# A helical minibinder against a flavin reductase-like protein

The target, a flavin reductase-like domain-containing protein from Actinomycetes: MLGHFITGVTIVTAIHADEPVGFTCQSFGALSMDPPLVLLCPSKASASWPKAAASGRFGVNVLANNQIELCRRFAVSGGDKFADVTWTAAKLSGAPKLAGTVSWLECEIVTVHEAGDHWIVVARVLDLATVTDQQPLTFFRGTLAGFSSHEPPESPRVLATPASSNSNG

The starting 84-residue minibinder: GDDEYSALDDADELRARFRRFFDEINDPFGQFLFQRSIYRYLSDHYSPDDADPDTALILSLLKRYLRENGLSPDDDDALLRRRR

This is the structural model for those sequences.
Amino acid sequence: MLGHFITGVTIVTAIHADEPVGFTCQSFGALSMDPPLVLLCPSKASASWPKAAASGRFGVNVLANNQIELCRRFAVSGGDKFADVTWTAAKLSGAPKLAGTVSWLECEIVTVHEAGDHWIVVARVLDLATVTDQQPLTFFRGTLAGFSSHEPPESPRVLATPASSNSNG
Amino acid sequence: GDDEYSALDDADELRARFRRFFDEINDPFGQFLFQRSIYRYLSDHYSPDDADPDTALILSLLKRYLRENGLSPDDDDALLRRRR
Repeated sequence: MLGHFITGVTIVTAIHADEPVGFTCQSFGALSMDPPLVLLCPSKASASWPKAAASGRFGVNVLANNQIELCRRFAVSGGDKFADVTWTAAKLSGAPKLAGTVSWLECEIVTVHEAGDHWIVVARVLDLATVTDQQPLTFFRGTLAGFSSHEPPESPRVLATPASSNSNG
Repeated sequence: GDDEYSALDDADELRARFRRFFDEINDPFGQFLFQRSIYRYLSDHYSPDDADPDTALILSLLKRYLRENGLSPDDDDALLRRRR
């Protein structure tokens, strides 16, 4: 049972300087049900996260089980990620809602916190819809992305993340 | 069938859809481990006395979420900090 630890795969999207941006994010979870809050942990190496965060609002696209190619496309830096991708603009944020996904959420950033080589992002859910009844694309340990970034053995003290309070972030 | 709720219609309906969304899409155990790993990281690296307001907010929300999923905030908080 423990060897079947499963997480969902998402693509975070936004509009930045009138252009769509997006990246694959596998660290996505609930923080609170009332109010509806979520957690994301984007990598600090992501060139797309700072652009997605700039307006304070972004979309989260939960991939369907037949969308592994979309997952891979948005997992690499650079390139023309949106060239062959069908999407529509979300009503509140303008964020791309990717076609064929299980669901999407519109989110508003509440706070962003440093955590070593990642950010911890708290966001409020502004809108959410289930788009298809397909099963979500899931990540098995060691199958899709080498997974265990939030597993305790990975040590939170990587890269000498400031052990003392670093209020500047 | 694209049978959707709009968050613009009703806050209670948004909360219900959000709870259903997470129950249907993610493993509750995997969600718990994810939240706990973040709580442990922040608790190990930031003192409550000198954490900025954003860090304090995240910690308090994570503590509440963990409690609602069957963990004692006091015992778990102390055990998490000492487990290395």

The site is a largely hydrophobic surface of strands and their adjoining loops. Binder helix 1 lays Phe18, Phe21 and Phe22 against a target patch that includes Phe28, Val38 and Leu105. Helix 2 crosses the target strand around Gly29 and Ala30, and helix 3 reaches target Leu31, Thr111 and His113. All structures and changes in binding described here come from computation, not measurement.

## Helix 2 and the margins of the site

The first mutant combines G1W, Q35W and Y41I. In the starting binder, Gly1 grazes target Val131, Gln35 hydrogen-bonds to the backbone of target Ala30, and Tyr41 rests on target Ala115 while bonding to the backbone of Gly116. Predicted affinity falls, so the starting design remains the running best. The mutant cannot be placed reliably on the target. A tryptophan crowding the strand or the loss of the tyrosine's contacts could be responsible, but their effects cannot be separated.

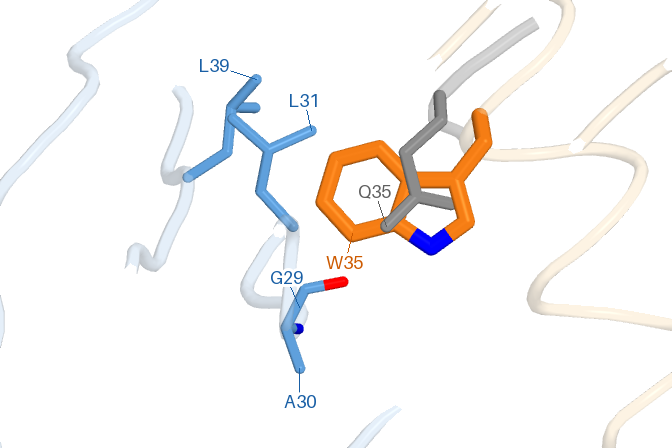
Q35W beside target Gly29, Ala30, Leu31 and Leu39, with the old side chain gray, the new one orange and target residues blue. Dashes in these pictures mark polar contacts in a single prediction; the text goes by what most predictions agree on, which may be fewer bonds.

A7S changes a helix 1 alanine that only brushes target Asp127. Predicted binding is about the same, and the mutation is not kept. The serine finds no lasting partner, as seems reasonable for so peripheral a position. Elsewhere, binder Arg64 loses its hydrogen bond to target Ser32 at no evident cost.

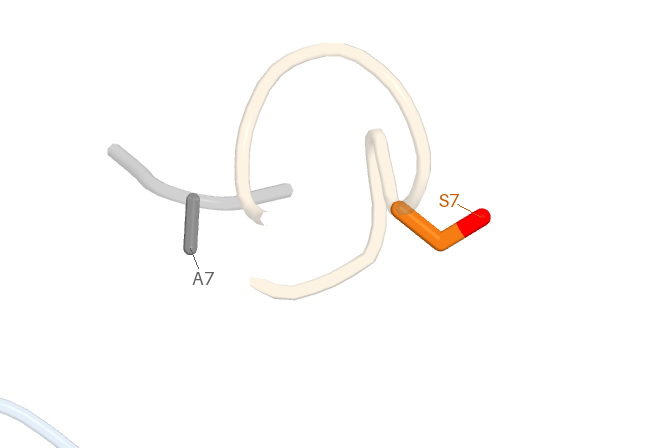
A7S, with the old binder laid onto the new pose and no target residue near enough to draw.

R40H replaces a helix 2 arginine that has no stable contact with the target. Predicted affinity holds level, and the arginine stays. The histidine is equally unengaged, while binder Tyr41 gains packing on target Ile120 and binder Leu61 leaves target Leu37.

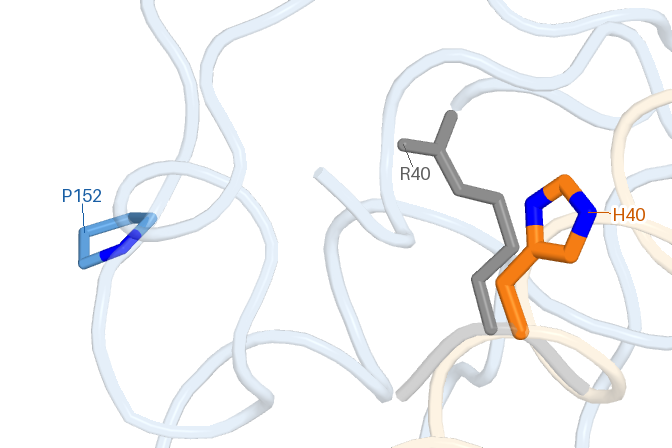
R40H with target Pro152.

In helix 3, D54E lengthens an aspartate that both hydrogen-bonds to target Thr111 and lies against it. This makes no appreciable difference to predicted binding and is set aside. Glutamate keeps the bond without the packing, suggesting that either carboxylate can reach the threonine.

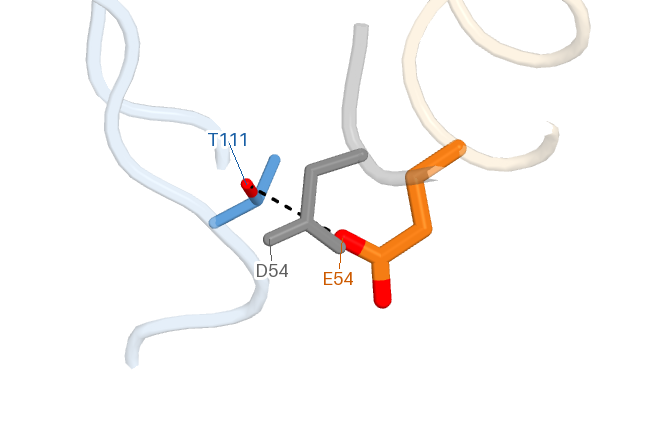
D54E next to target Thr111.

F21Y, F34E and S37H come together. Binder Phe21 sits among target Phe28, Val62, Ser103, Leu105 and Leu128, binder Phe34 covers target Ser27 to Gly29 along with Leu39 and Cys41, and binder Ser37 has no regular partner. The combination is predicted to impair binding and is dropped. No dependable pose emerges. Burying a carboxylate or an extra hydroxyl in these mostly nonpolar patches is plausibly costly, though no single mutation can be blamed.

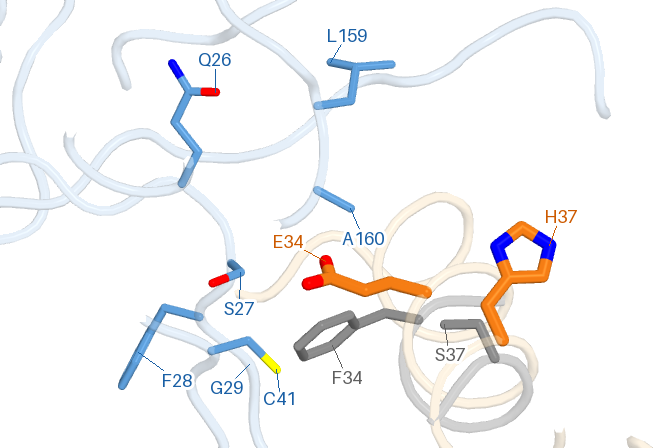
F34E and S37H, with target residues including Ser27, Phe28, Gly29 and Cys41.

H45Y alters a histidine at the end of helix 2 that does not hold on to the target. Predicted affinity is essentially unchanged, leaving the starting design in place. The tyrosine makes no persistent contact either, so the larger ring apparently has nothing to add.

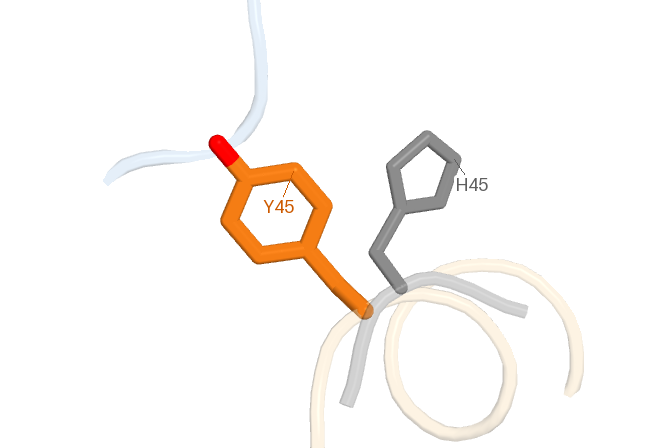
H45Y, with the old binder superposed on the new pose and no target residue within drawing range.

## Helices 2 and 3 around target Leu31 and His113

L62I swaps a helix 3 leucine that leans on target Leu31 for its beta-branched isomer. Predicted affinity rises, and this mutant becomes the running best. Ile62 itself only skims Leu31, but the pose shifts: binder Ile25 gains target Val102, while binder Phe18 and Leu61 lose target Leu105 and Leu37, respectively. The benefit may lie in how the whole binder settles, since the local contact does not explain it.

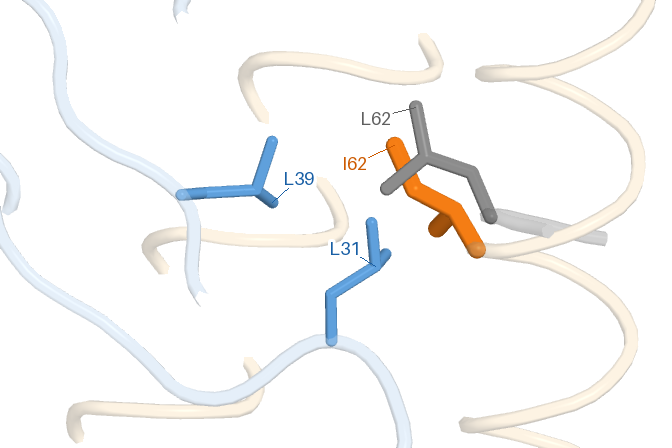
L62I with target Leu31 and Leu39.

The next mutant carries D27R, I38V and Y65F. Binder Asp27 lightly touches target Phe5 and Ile6, binder Ile38 meets target Leu39, Cys41 and Ile120, and binder Tyr65 lies over target Ala30, Leu31 and Met33. Together they are predicted to improve binding, and all three are carried forward.

Arg27 has no settled contact, Val38 retains target Leu39 and Ile120, and Phe65 retains target Ala30 and Leu31. Elsewhere, binder Phe18 recovers target Leu105, binder Asn26 bonds to the target Ala30 backbone, and binder Phe29 reaches target Ile6. Trimming two side chains may let the helices seat better, but no mutation is tested alone.

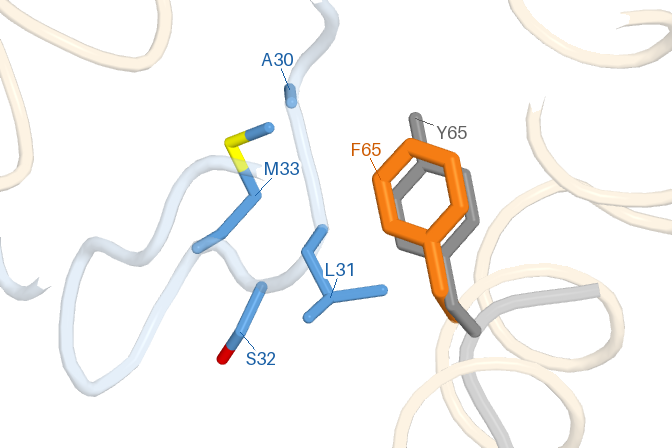
Y65F against target Ala30, Leu31, Ser32 and Met33.

T55A removes a helix 3 threonine that hydrogen-bonds to target His113. Predicted affinity rises, so Ala55 joins the running best. Its methyl group now packs against the histidine. Probably the hydrogen bond is worth little once desolvation is paid for, and alanine also suits a helix better than threonine does.

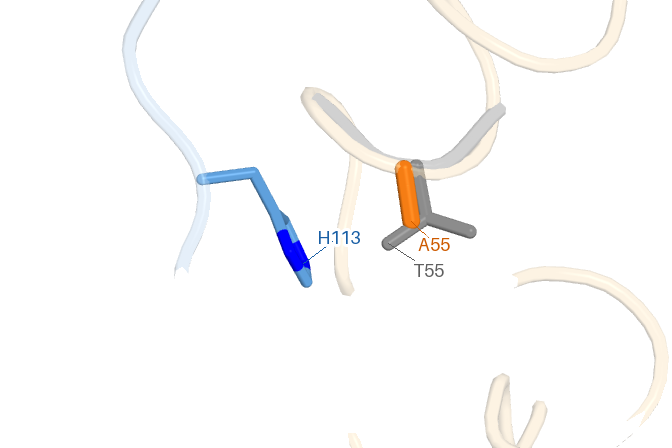
T55A beside target His113.

Q35L replaces the helix 2 glutamine that bonds to the backbone of target Ala30. Predicted binding stays about where it was, and the glutamine is retained. Leu35 rests on target Leu39, while binder Gln31 picks up a bond to the Ala30 backbone and packing on target Gly29. These gains may offset the lost bond.

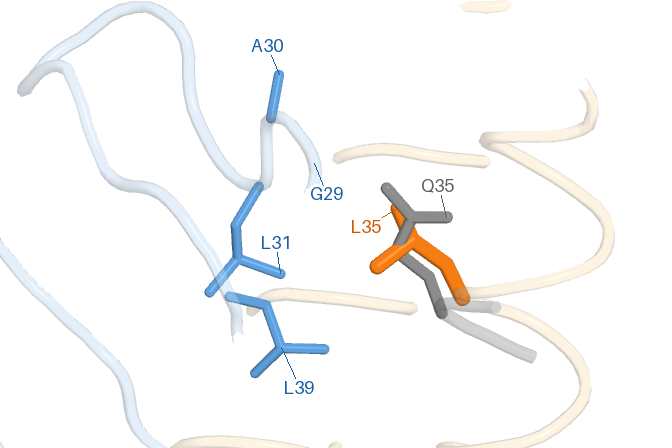
Q35L among target Gly29, Ala30, Leu31 and Leu39.

## Helix 1 and the loop that follows it

N26G, G30P and R82L are made together. Binder Asn26 hydrogen-bonds to the target Ala30 backbone, whereas binder Gly30 in the loop and Arg82 in helix 4 have no consistent contacts. Predicted affinity falls sharply, and the mutant is discarded. It has no trustworthy pose, so contacts cannot identify the cause. One possibility is that glycine loosens the end of helix 1.

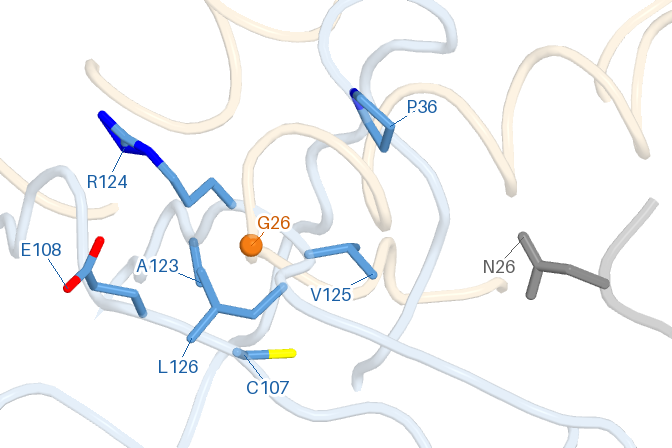
N26G, with the mutant laid onto the earlier design's pose and target residues including Pro36, Cys107 and Val125.

Another mutant combines F18Y, V38Y and R64N. Binder Phe18 nestles among target Ala30, Met33, Pro36, Val38, Leu105, Val125 and Leu128. The binder's own Val38 touches target Leu39, Ile120 and Phe147, and its Arg64 grazes target Ser32 and Asp34. The set is predicted to impair binding severely and is not kept.

The pose shifts. Tyr18 bonds to the target Leu37 backbone but loses Ala30 and Leu105, Tyr38 trades its predecessor's partners for target Cys41, and Asn64 disengages. Binder Leu14, Phe29 and Leu33 also lose packing, and new hydrogen bonds from binder Tyr39 and Tyr46 evidently do not compensate. Extra bulk at two snug positions likely pushes the binder out of register.

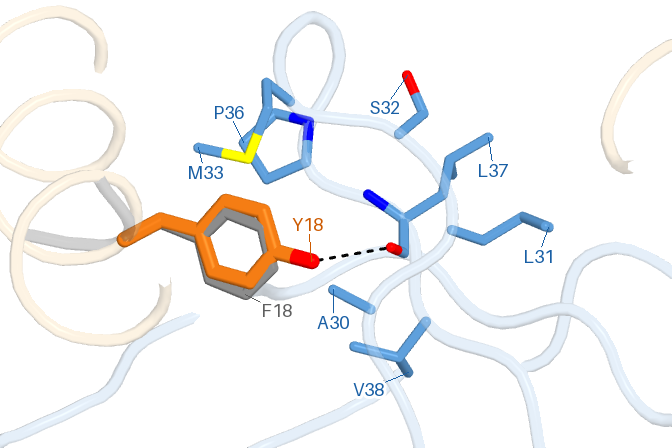
F18Y with target residues including Ala30, Met33, Pro36, Leu37 and Val38.

P28I, G30P and R84Q change three binder residues that lack stable target contacts. Predicted affinity rises, making this the running best. Ile28 packs against target Pro136, Pro30 brushes target Ile6, and Gln84 stays free. Binder Gln31 gains a bond to the target Ala30 backbone as binder Asn26 loses its own. The new packing or a reshaped turn into helix 2 could account for the gain. G30P is evidently tolerable here, although it also appears in the discarded mutant with N26G.

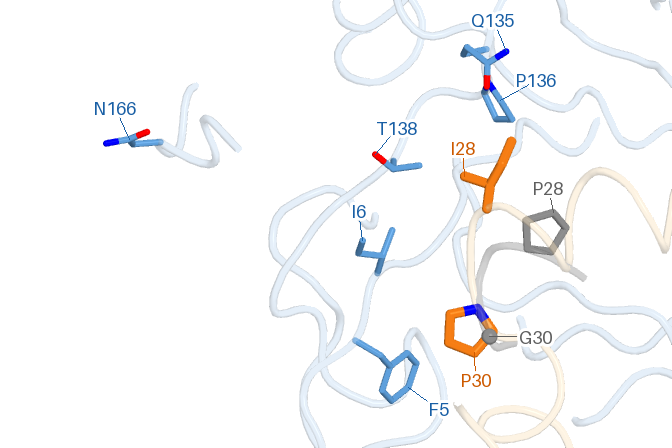
P28I and G30P near target Phe5, Ile6, Gln135, Pro136 and Thr138.

## The strands beneath helices 2 and 3

I58Y puts an aromatic ring where a helix 3 isoleucine fits among target Thr111, His113, Ile120 and Val122. Predicted affinity falls steeply, and the isoleucine stays. Tyr58 keeps only Ile120 and Val122, and hydrogen bonds are lost from binder Asp54 to target Thr111 and from binder Arg64 to the target Asp34 backbone. The ring is probably too large for this hollow and disturbs helix 3 along its length.

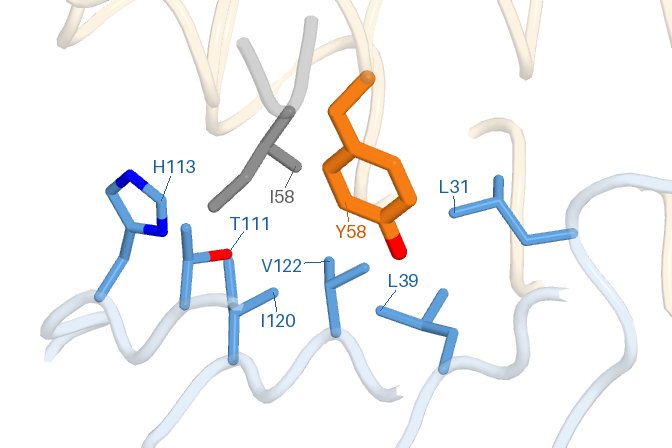
I58Y with target residues including Thr111, His113, Ile120 and Val122.

Q35L is now made on the updated running best, where Gln35 still bonds to the target Ala30 backbone. The predicted effect is again neutral, and it is not adopted. This time the leucine only grazes target Ala30 and Leu31, while binder Pro30 gains target Phe5 and binder Phe65 gains target Ser32 and Met33. The glutamine's bond appears replaceable in both backgrounds.

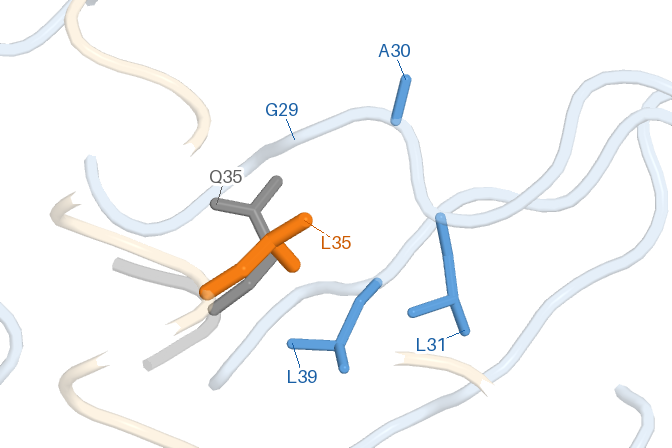
Q35L beside target Gly29, Ala30, Leu31 and Leu39.

A55N places an amide where the binder's alanine meets target His113. It is predicted to impair binding, so alanine remains. Asn55 still lies against the histidine, and the contacts alone do not explain the loss. Since alanine also outperforms threonine, the position seems to prefer a small, nonpolar, helix-forming residue.

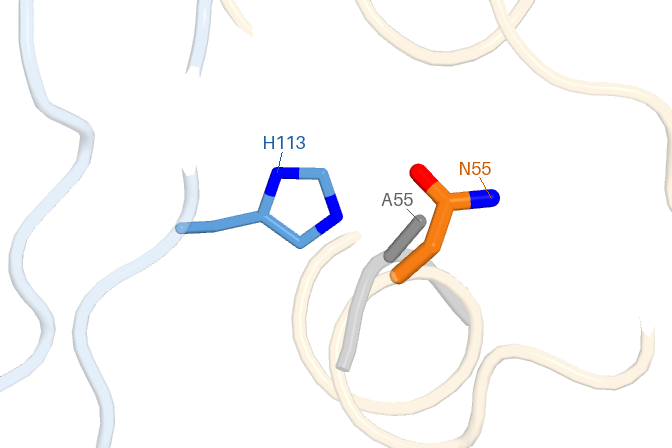
A55N next to target His113.

## The rim at target Pro136

L8P, D23R and I28S all lie in helix 1, where Leu8 and Asp23 have no lasting partners and Ile28 rests on target Pro136. Predicted affinity hardly moves, and the running best stands. Pro8 and Arg23 remain unengaged, Ser28 still meets Pro136, and binder Pro30 and Phe34 gain target Ile6 and Phe5, respectively. Position 28 therefore may not need a large hydrophobic side chain.

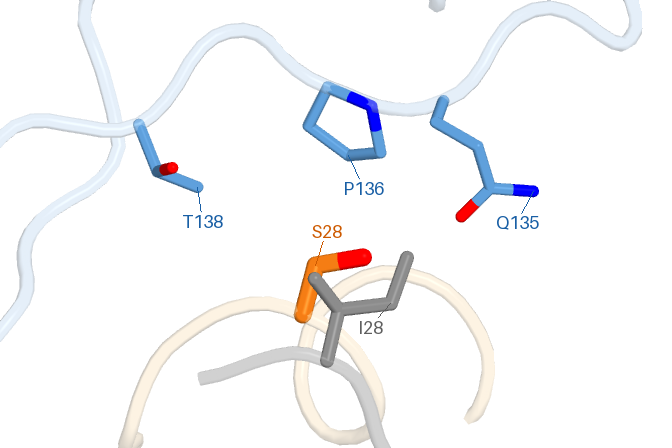
I28S near target Gln135, Pro136 and Thr138.

## The interface as a whole

The best design carries D27R, P28I, G30P, I38V, T55A, L62I, Y65F and R84Q. It has a confidently modelled interface and is predicted to bind far better than the starting design.

Its sequence: GDDEYSALDDADELRARFRRFFDEINRIFPQFLFQRSVYRYLSDHYSPDDADPDAALILSLIKRFLRENGLSPDDDDALLRRRQ

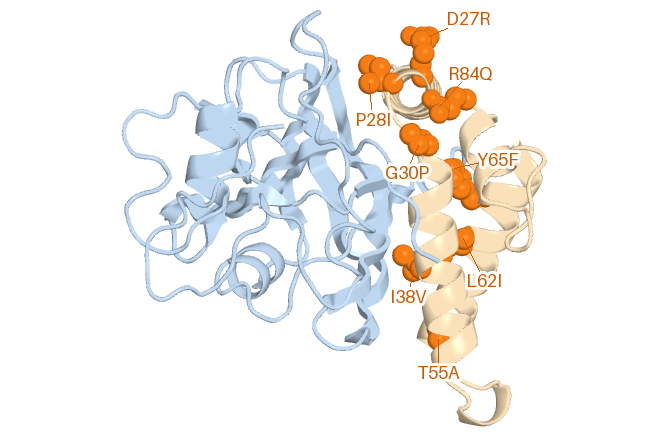
The final complex, with the target pale blue, the binder pale orange and side chains that differ from the start as orange spheres.

The predictions favor a closely fitted hydrophobic face. Binder Phe18, Phe21 and Phe34 make broad contacts with the target's strands, and more polar replacements fare badly, although each is tested only alongside other mutations. On helix 3, single mutations support isoleucine at 58 and 62 and a small alanine at 55 against target His113. Binder Val38 and Phe65 are favored as part of a group, as are Ile28 and Pro30.

Around this core, the best model keeps a salt bridge from binder Arg17 to target Asp127, never tested by mutation, and hydrogen bonds to the target backbone from binder Gln31, Gln35 and Tyr41. Some polar contacts are negotiable, since position 35 accepts leucine and 54 accepts glutamate, and the changes at peripheral positions 7, 40 and 45 do little. The predictions argue against tyrosine at 58 and polar side chains at 55 and, less certainly, against large aromatics at 35 or 38, a charge at 34 and glycine at 26.